Recognition of a DUF4326 domain-containing protein by an antibody Fv

The target is a DUF4326 domain-containing protein from Pseudonocardiaceae: MIGWSQDELARLELLSAGEPVSVSMRAGVHPRLISWAKSNGLFVRIDRGTKWGNPFVLGRDGDRDTVIERYQHRLACEDSLLAALGELAGKALGCWCAPRRCHGDVLAGILHAGL

The starting Fv, with VH and VL each numbered sequentially: VH: QVQLTESGPGLVAPSQSLSITCTVSGFSLTSYYIHWVRQPPGKGLEWLVVIQPNGRTYYNSALKSRLSISKDNSKSQVFLKMNSLQTDDTAMYYCARMFHKEYWGQGTTLTVSS VL: DIELTQSPATLSVTPGDSVSLSCRASQSVYGFLHWYQQKSHESPRLLIKYASALQSGIPSRFSGSGSGTDFTLSINSVETEDFGMYFCQQSYQYPLTFGGGTKLEIK

Backbone model:
């Protein structure tokens, strides 16, 4: 896999095993992985432009752990979002924060243990 | 109506093998995780195994060498097998769809006795 | 494996009392901690999911709090139907694990 970063290859291995994984849409971070995921129909955005976005803002609404905790609580109370989680199964979850911990890890974690 | 129903042998001799079937209705095994949990009489809950929609499995570490799980999506059935049964495997065995709109079966009792 | 330690082992209370049940994880499970109730001869019933989200159909006198390693289930004004066993469970890491349980009984 010429030109792929070690981080991209690790995430590709997870996706190939059927696990959802966050991928960064920031320029230069995961460009080959995102291109591959799109061409295979495995790419889904989870940023604020989508229903999966975290409405809680880092800094304004708390530190990183706090905004992620608030996201998890909100998601757990939203039956319509929980019912739609199957849309994310096995997908590359496009966000702006990977590899830092974010709401994408909440989504992947729920799918990991089951819903 | 979502429903899970366990069926098993009831009574088994030590060293024999267990096979329990979970039959589901009202949802597809291609969309939901199925977990197995057991509870010895008068004791707490012990998680055993999960099978994911794509067929991946994860096992309780202490029991992994004796457990296997499989499913038949077209028959809506999940199969739990456990080898080398001992008397301390006596328990109520549950299958469950956990977490979002969670459903548990009634459970089936396994007694391991000579 | 992540060990969950529940305390106390038994709570004896009078209906109308408010109580708190503790669950401590051996390492961070973040918010992937759930609370179950089990009455005699019944399957477990999910009360609280993801530390603090009340499951549909569960009375609002139940609440959950905490994150990381320390979690609490609170019951405001215990009713006679609340007596039974309470278990915490983590779903952060395989294998999934349950706490040993807290028995809530009438004084």
């Amino acid at each position: 896999m010429i030109g792929w970063s070690q981080d991209e290859l690790a995430r590709l291995e997870l996706l190939s095993a059927g696990e959802p994984v966050s991928v960064s849409m920031r320029a230069g971070v995961h460009p080959r992985l995102i291109s591959w995921a799109k061409s295979n129909g495995l790419f889904v955005r989870i940023d604020r432009g989508t229903k999966w976005g975290n409405p809680f803002v880092l800094g304004r609404d708390g530190d990183r752990d706090t905004v992620i905790e608030r996201y998890q609580h909100r998601l757990a109370c939203e039956d319509s979002l929980l019912a739609a989680l199957g849309e994310l199964a096995g997908k590359a979850l496009g966000c702006w924060c990977a590899p830092r911990r974010c709401h994408g890890d909440v989504l992947a974690g729920i799918l990991h243990a089951g819903l | 109506q979502v429903q899970l129903t366990e069926s098993g042998p009831g009574l088994v001799a030590p060293s024999q093998s267990l096979s329990i079937t979970c039959t589901v209705s009202g949802f597809s095994l291609t969309s939901y995780y199925i977990h197995w949990v057991r509870q010895p009489p008068g004791k707490g809950l012990e998680w055993l195994v999960v099978i994911q929609p794509n067929g991946r499995t994860y096992y309780n570490s202490a029991l992994k060498s004796r457990l296997s799980i499989s499913k038949d999506n077209s028959k809506s059935q999940v199969f739990l097998k456990m080898n080398s049964l001992q008397t301390d495997d006596t328990a109520m065995y549950y299958c469950a769809r956990m977490f979002h709109k969670e459903y548990w079966g009634q459970g089936t009792t396994l007694t391991v006795s000579s | 494996d992540i060990e969950l330690t529940q305390s106390p082992a038994t709570l004896s209370v009078t209906p109308g009392d408010s109580v708190s049940l503790s669950c401590r994880a051996s390492q961070s499970v973040y918010g992937f901690l759930h609370w179950y109730q089990q009455k005699s001869h019944e399957s477990p019933r999910l009360l609280i999911k993801y530390a603090s989200a009340l499951q549909s159909g569960i009375p609002s006198r139940f609440s959950g709090s905490g994150s990381g390693t320390d979690f609490t289930l609170s019951i405001n004004s215990v009713e006679t139907e609340d007596f039974g066993m309470y278990f915490c469970q983590q779903s952060y890491q395989y294998p999934l694990t349950f706490g040993g349980g807290t028995k809530l009984e009438i004084k």

All structures and all effects of edits described here are computed predictions, not measurements.

With VH Y58->S/VL A53->L, the predicted association of the binder with the target deteriorates. VH Y58, in CDR-H2, starts out hydrogen-bonded to target E19, while VL A53, in CDR-L2, only grazes target H73, A76 and C77. The variant cannot be placed reliably on the target. Serine may be too short to reach E19, or leucine may crowd the target helix, but the two effects cannot be separated. The starting design remains the current lead.

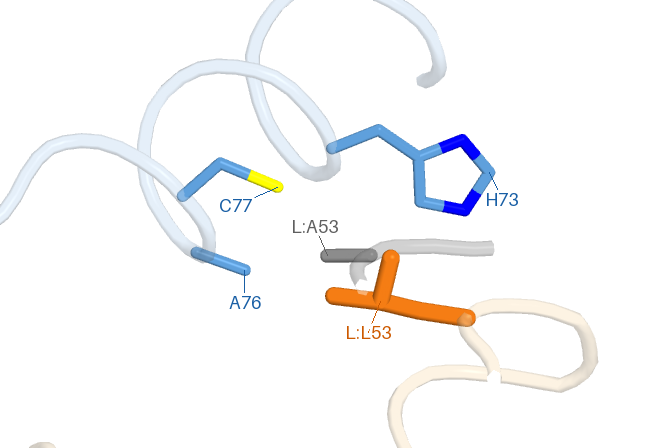
VL A53->L beside target H73, A76 and C77, with the old side chain in gray, the new one in orange and target residues in blue. Only one of the repeated predictions is pictured each time, with dashes for its possible hydrogen bonds; the text counts only contacts that most of the models share.

With VL Y30->S/VL Y94->A installed, the Fv is expected to prove an inferior binder. In the current lead, VL Y30 of CDR-L1 lies against target R101, and VL Y94 of CDR-L3 rests on target H112 and hydrogen-bonds to its backbone. Both rings give way to small side chains, and no dependable binding mode emerges. Either loss could be responsible.

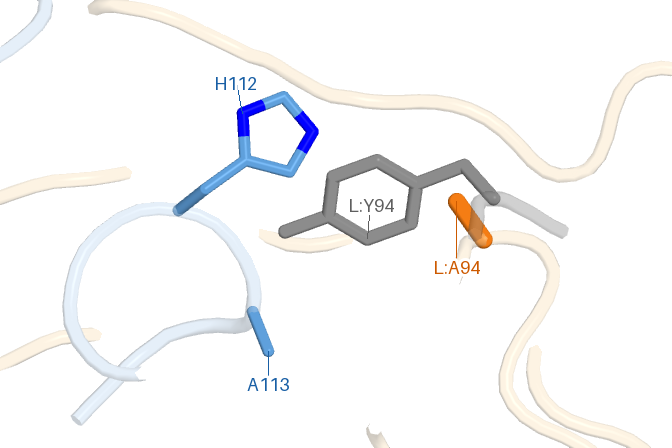
VL Y94->A with target H112 and A113.

In the VL F32->I variant, modeled recognition of the target is poorer than in the current lead. This CDR-L1 phenylalanine covers target V106 and G109. The variant's contacts are uncertain, but since isoleucine is also hydrophobic, shape probably matters: a glycine leaves a shallow patch on a helix, which a flat ring can cover better than a branched chain.

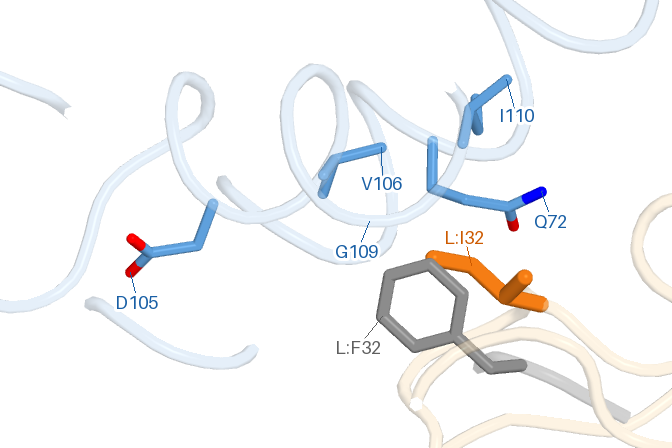
VL F32->I with target Q72, D105, V106, G109 and I110.

What VL Y50->N does to predicted binding is weaken it. The CDR-L2 tyrosine spans target Q72, A76 and I110, bridging two helical stretches. Asparagine is shorter and more polar, and presumably cannot cover the same surface, although the modeled complex is too uncertain to show this.

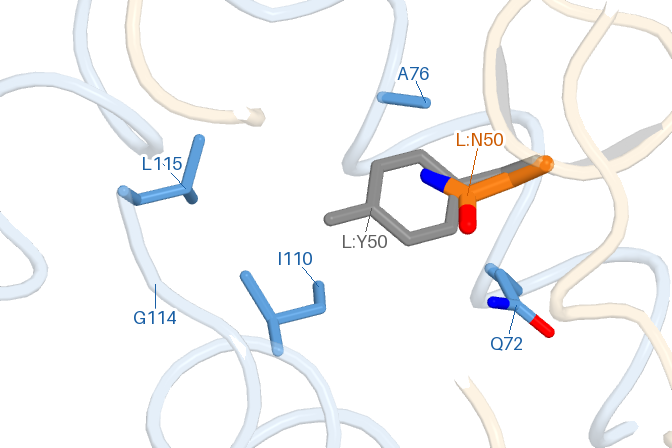
VL Y50->N, superimposed on the earlier design's pose, with target Q72, A76 and I110.

The next design carries VH H100->Q, which is predicted to impair binding. In CDR-H3, the histidine nestles against target D79, L82 and L115. Glutamine remains polar but is flexible and has no ring, so it may fit the leucines less well. Its own contacts cannot be assigned with confidence.

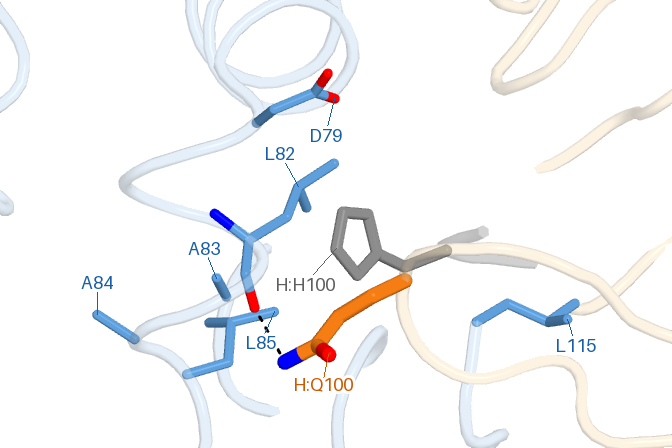
VH H100->Q with target D79, L82, A83, L85 and L115.

Introduced into the binder, VL Y30->N gives a computed affinity that is compromised. The edit removes the ring that lay along target R101, and the Fv finds no well-defined position. Because this edit comes alone, it shows that the site matters, perhaps because a short side chain cannot reach the target arginine.

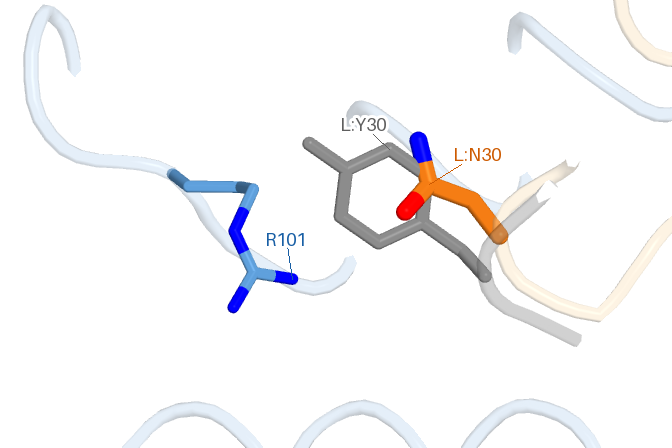
VL Y30->N with target R101.

With VH Y33->H/VL G31->Y, the modeled association seems to deteriorate. VH Y33, in CDR-H1, hydrogen-bonds to the backbone of target L111 and sits against L111, A113 and G114. VL G31, in CDR-L1, just brushes target Q72. Histidine may fall short of the backbone, and tyrosine may not fit where glycine stood. Without a trustworthy structure or separate edits, neither explanation can be preferred.

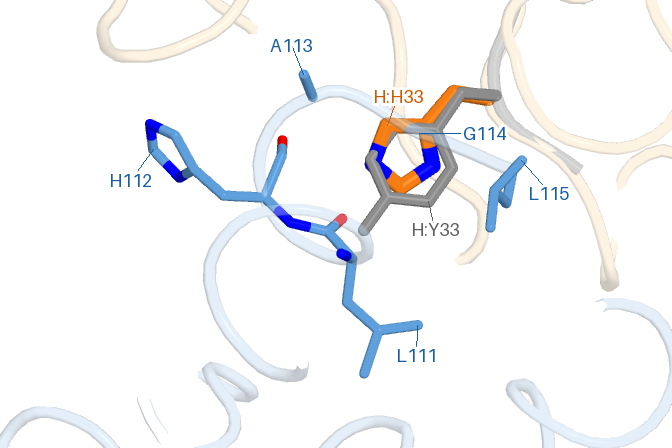
VH Y33->H, superimposed on the earlier design's pose, with target L111 through L115.

With VH K101->R/VL Y30->R installed, the Fv is predicted to be a far superior binder, and this design becomes the current lead. In CDR-H3, VH R101 makes only glancing contact with target D79, as the lysine did, while its neighbor VH H100 gains contact with target A83. VL R30 sits close to target R101, a pairing of like charges that would ordinarily be unfavorable. These contacts do not explain so large a gain. Arginine may supply a reach at VL position 30 that serine and asparagine lack, but neither edit can be credited alone.

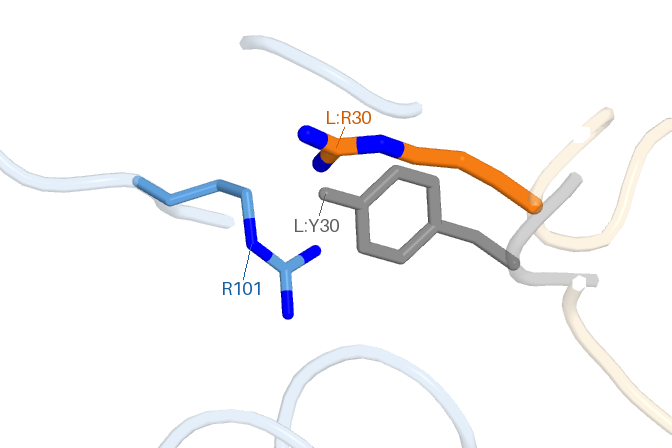
VL Y30->R with target R101.

In the VL F32->T/VL S91->E variant, predicted recognition is far poorer than in the current lead. There, VL F32 lies over target G109 and I110, and VL S91 of CDR-L3 is at the edge of contact with target A113. The variant has no reliable placement. Losing the ring plausibly hurts, as it did with isoleucine, and glutamate may also force a charge against a nonpolar surface.

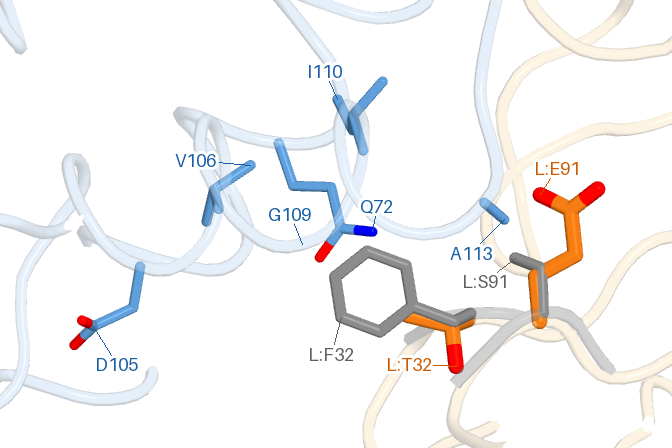
VL F32->T/VL S91->E, superimposed on the earlier design's pose, with target V106, G109, I110 and A113.

The computed effect of VL K49->R/VL Y50->N is to weaken binding greatly. The framework residue VL K49 touches target A76 and hydrogen-bonds to its backbone, next to the ring of VL Y50 on target Q72, A76 and I110. The new contacts are unresolved. Since VL Y50->N was unfavorable by itself, it is a likely contributor, while the effect of the arginine is unknown.

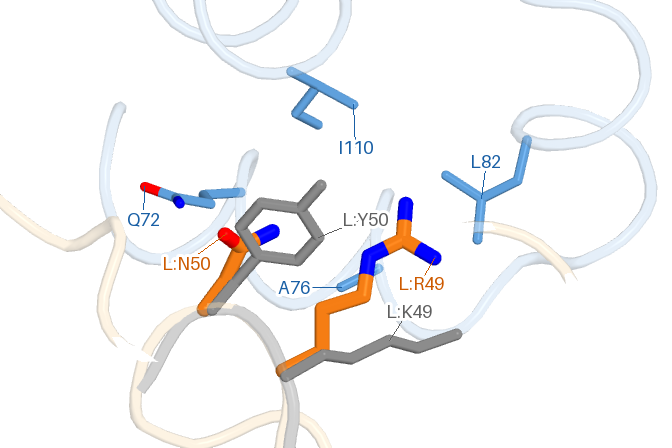
VL K49->R/VL Y50->N, superimposed on the earlier design's pose, with target Q72, A76, L82 and I110.

What is modeled next is VL G31->S/VL A53->V, and it appears to impair binding. In the current lead, the backbone of VL G31 hydrogen-bonds to target Q72, whereas serine only skims target E69 and Q72. Valine keeps the alanine's contact with target A76 and adds H73. However, the hydrogen bond from VL S52 to target H73 disappears, as does the salt bridge from VH R56 to target E19. The added nonpolar contact apparently does not repay the lost polar ones.

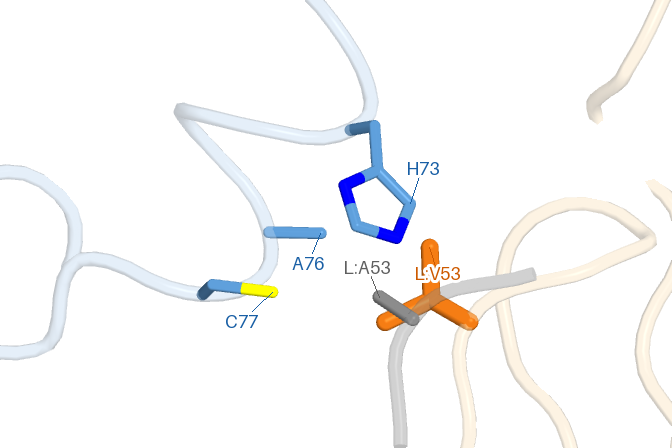
VL A53->V with target H73, A76 and C77.

Introduced into the binder, VH Q52->R gives a predicted affinity that is improved. This CDR-H2 glutamine bonded to the backbone of target H112 in the starting design, but hardly reaches it in the current lead. Arginine restores that hydrogen bond and forms a salt bridge with target E19. Meanwhile VH R56 gives up its own bridge to E19, and VL K49 loses its hold on target A76. A long cationic side chain serving both a carboxylate and the backbone seems to outweigh these losses, and the design becomes the current lead.

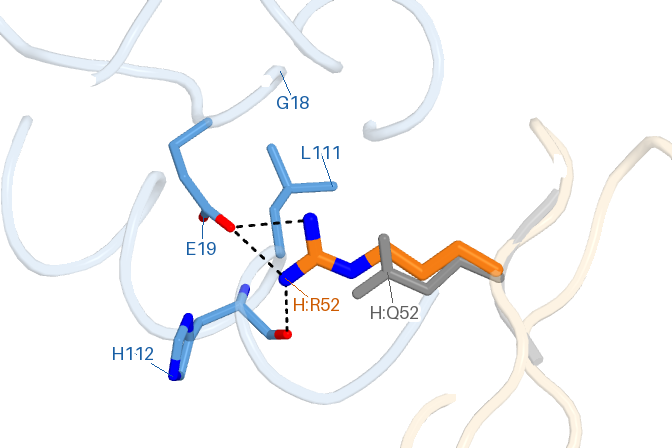
VH Q52->R with target G18, E19, L111 and H112.

With VH R52->T, the computed association deteriorates sharply. Threonine keeps no consistent contact with the target, so the links to target E19 and H112 are gone. Two other contacts of the current lead also vanish: VH Y33 against target L115, and a salt bridge from VH R101 to target D79. The order of arginine over glutamine and threonine suggests that this site rewards length and positive charge.

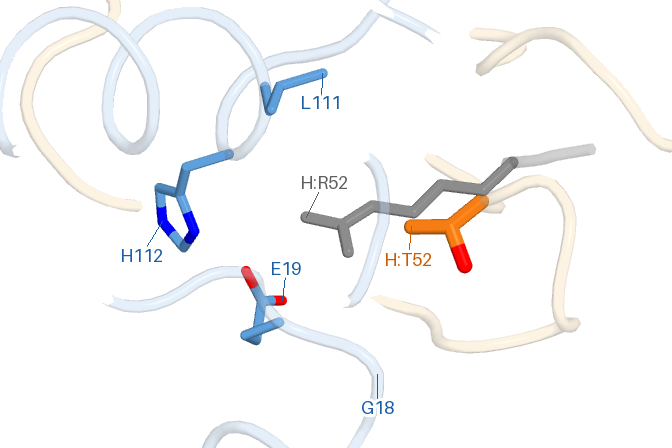
VH R52->T with target G18, E19, L111 and H112.

With VL F32->K/VL Y50->N installed, the Fv is expected to be a far inferior binder. The edits remove one ring from target G109 and I110 and another from target Q72, A76 and I110, and no convincing complex results. A charged and a polar side chain are probably poor partners for this largely nonpolar patch, in keeping with the single edits at both positions.

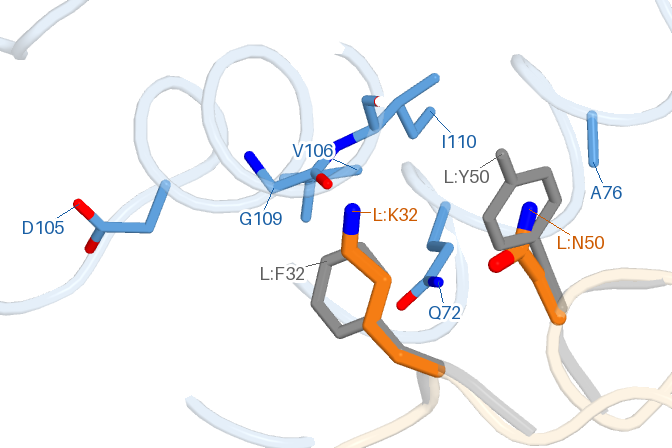
VL F32->K/VL Y50->N, superimposed on the earlier design's pose, with target Q72, A76, G109 and I110.

In the VH H100->Q/VL G31->S variant, predicted recognition is poorer than in the current lead. The histidine rests on target L82, whereas glutamine meets target L85 and L115, and the adjacent bridge from VH R101 to target D79 is lost. The backbone hydrogen bond from VL position 31 to target Q72 again dwindles to a marginal contact. Both edits may contribute, though only the glutamine has been examined alone.

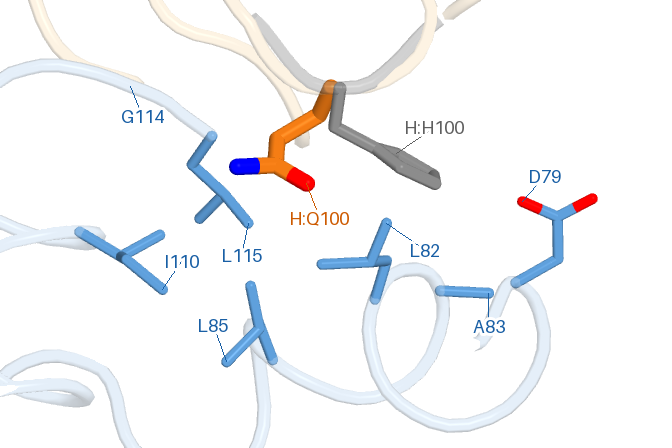
VH H100->Q with target D79, L82, L85 and L115.

What VH R56->P/VL Y50->F does to modeled binding is weaken it. VH R56, in CDR-H2, lies against target A17 and hydrogen-bonds to its backbone. Proline cannot donate that bond and meets target G18 and E19 instead. Phenylalanine retains target A76 and I110 but loses Q72. New packing of VH Y58 against target E19 and VH H100 against target D79 does not compensate. The cost could lie in the lost bond, a constrained loop or the missing tyrosine hydroxyl.

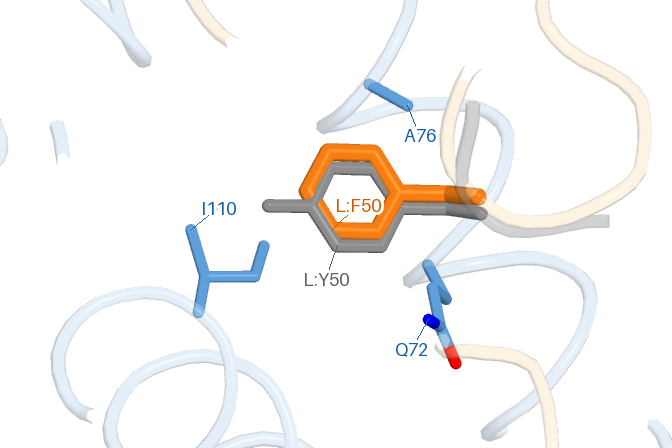
VL Y50->F with target Q72, A76 and I110.

The best design overall carries VH Q52->R/VH K101->R/VL Y30->R and is predicted to bind far better than the starting Fv. Its sequence is: VH: QVQLTESGPGLVAPSQSLSITCTVSGFSLTSYYIHWVRQPPGKGLEWLVVIRPNGRTYYNSALKSRLSISKDNSKSQVFLKMNSLQTDDTAMYYCARMFHREYWGQGTTLTVSS VL: DIELTQSPATLSVTPGDSVSLSCRASQSVRGFLHWYQQKSHESPRLLIKYASALQSGIPSRFSGSGSGTDFTLSINSVETEDFGMYFCQQSYQYPLTFGGGTKLEIK

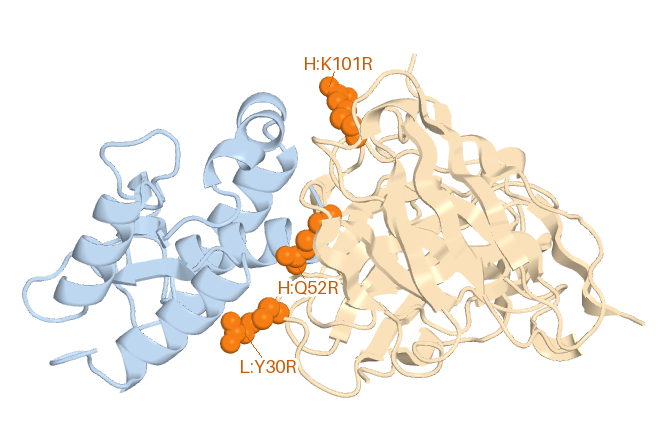
The whole final complex, with the target in pale blue, the binder in pale orange, and VH R52, VH R101 and VL R30 as orange spheres.

The predictions favor a binder that lays rings across the target's helices: VL F32 over target G109 and I110, VL Y50 over target Q72, A76 and I110, and VH H100 against target L82. Each is supported by an edit made alone. VH Y33, VH H35 and VL Y94 hydrogen-bond to the target backbone from L111 to A113, though their individual contributions are not isolated.

They also favor arginine at VH position 52, where it reaches both target E19 and the H112 backbone. The arginines at VH 101 and VL 30 are supported only as a pair. In the final complex, the first bridges to target D79 and the second lies against target R101 despite their shared charge.

The predictions argue against replacing the interface rings with branched, flexible or small polar side chains, and against short residues at VH 52 or VL 30. More tentatively, since the evidence comes from paired edits, they favor keeping VH R56 and VH Y58 near target A17 and E19, leaving VL S91 uncharged, and adding no bulk at VL G31 or VL A53.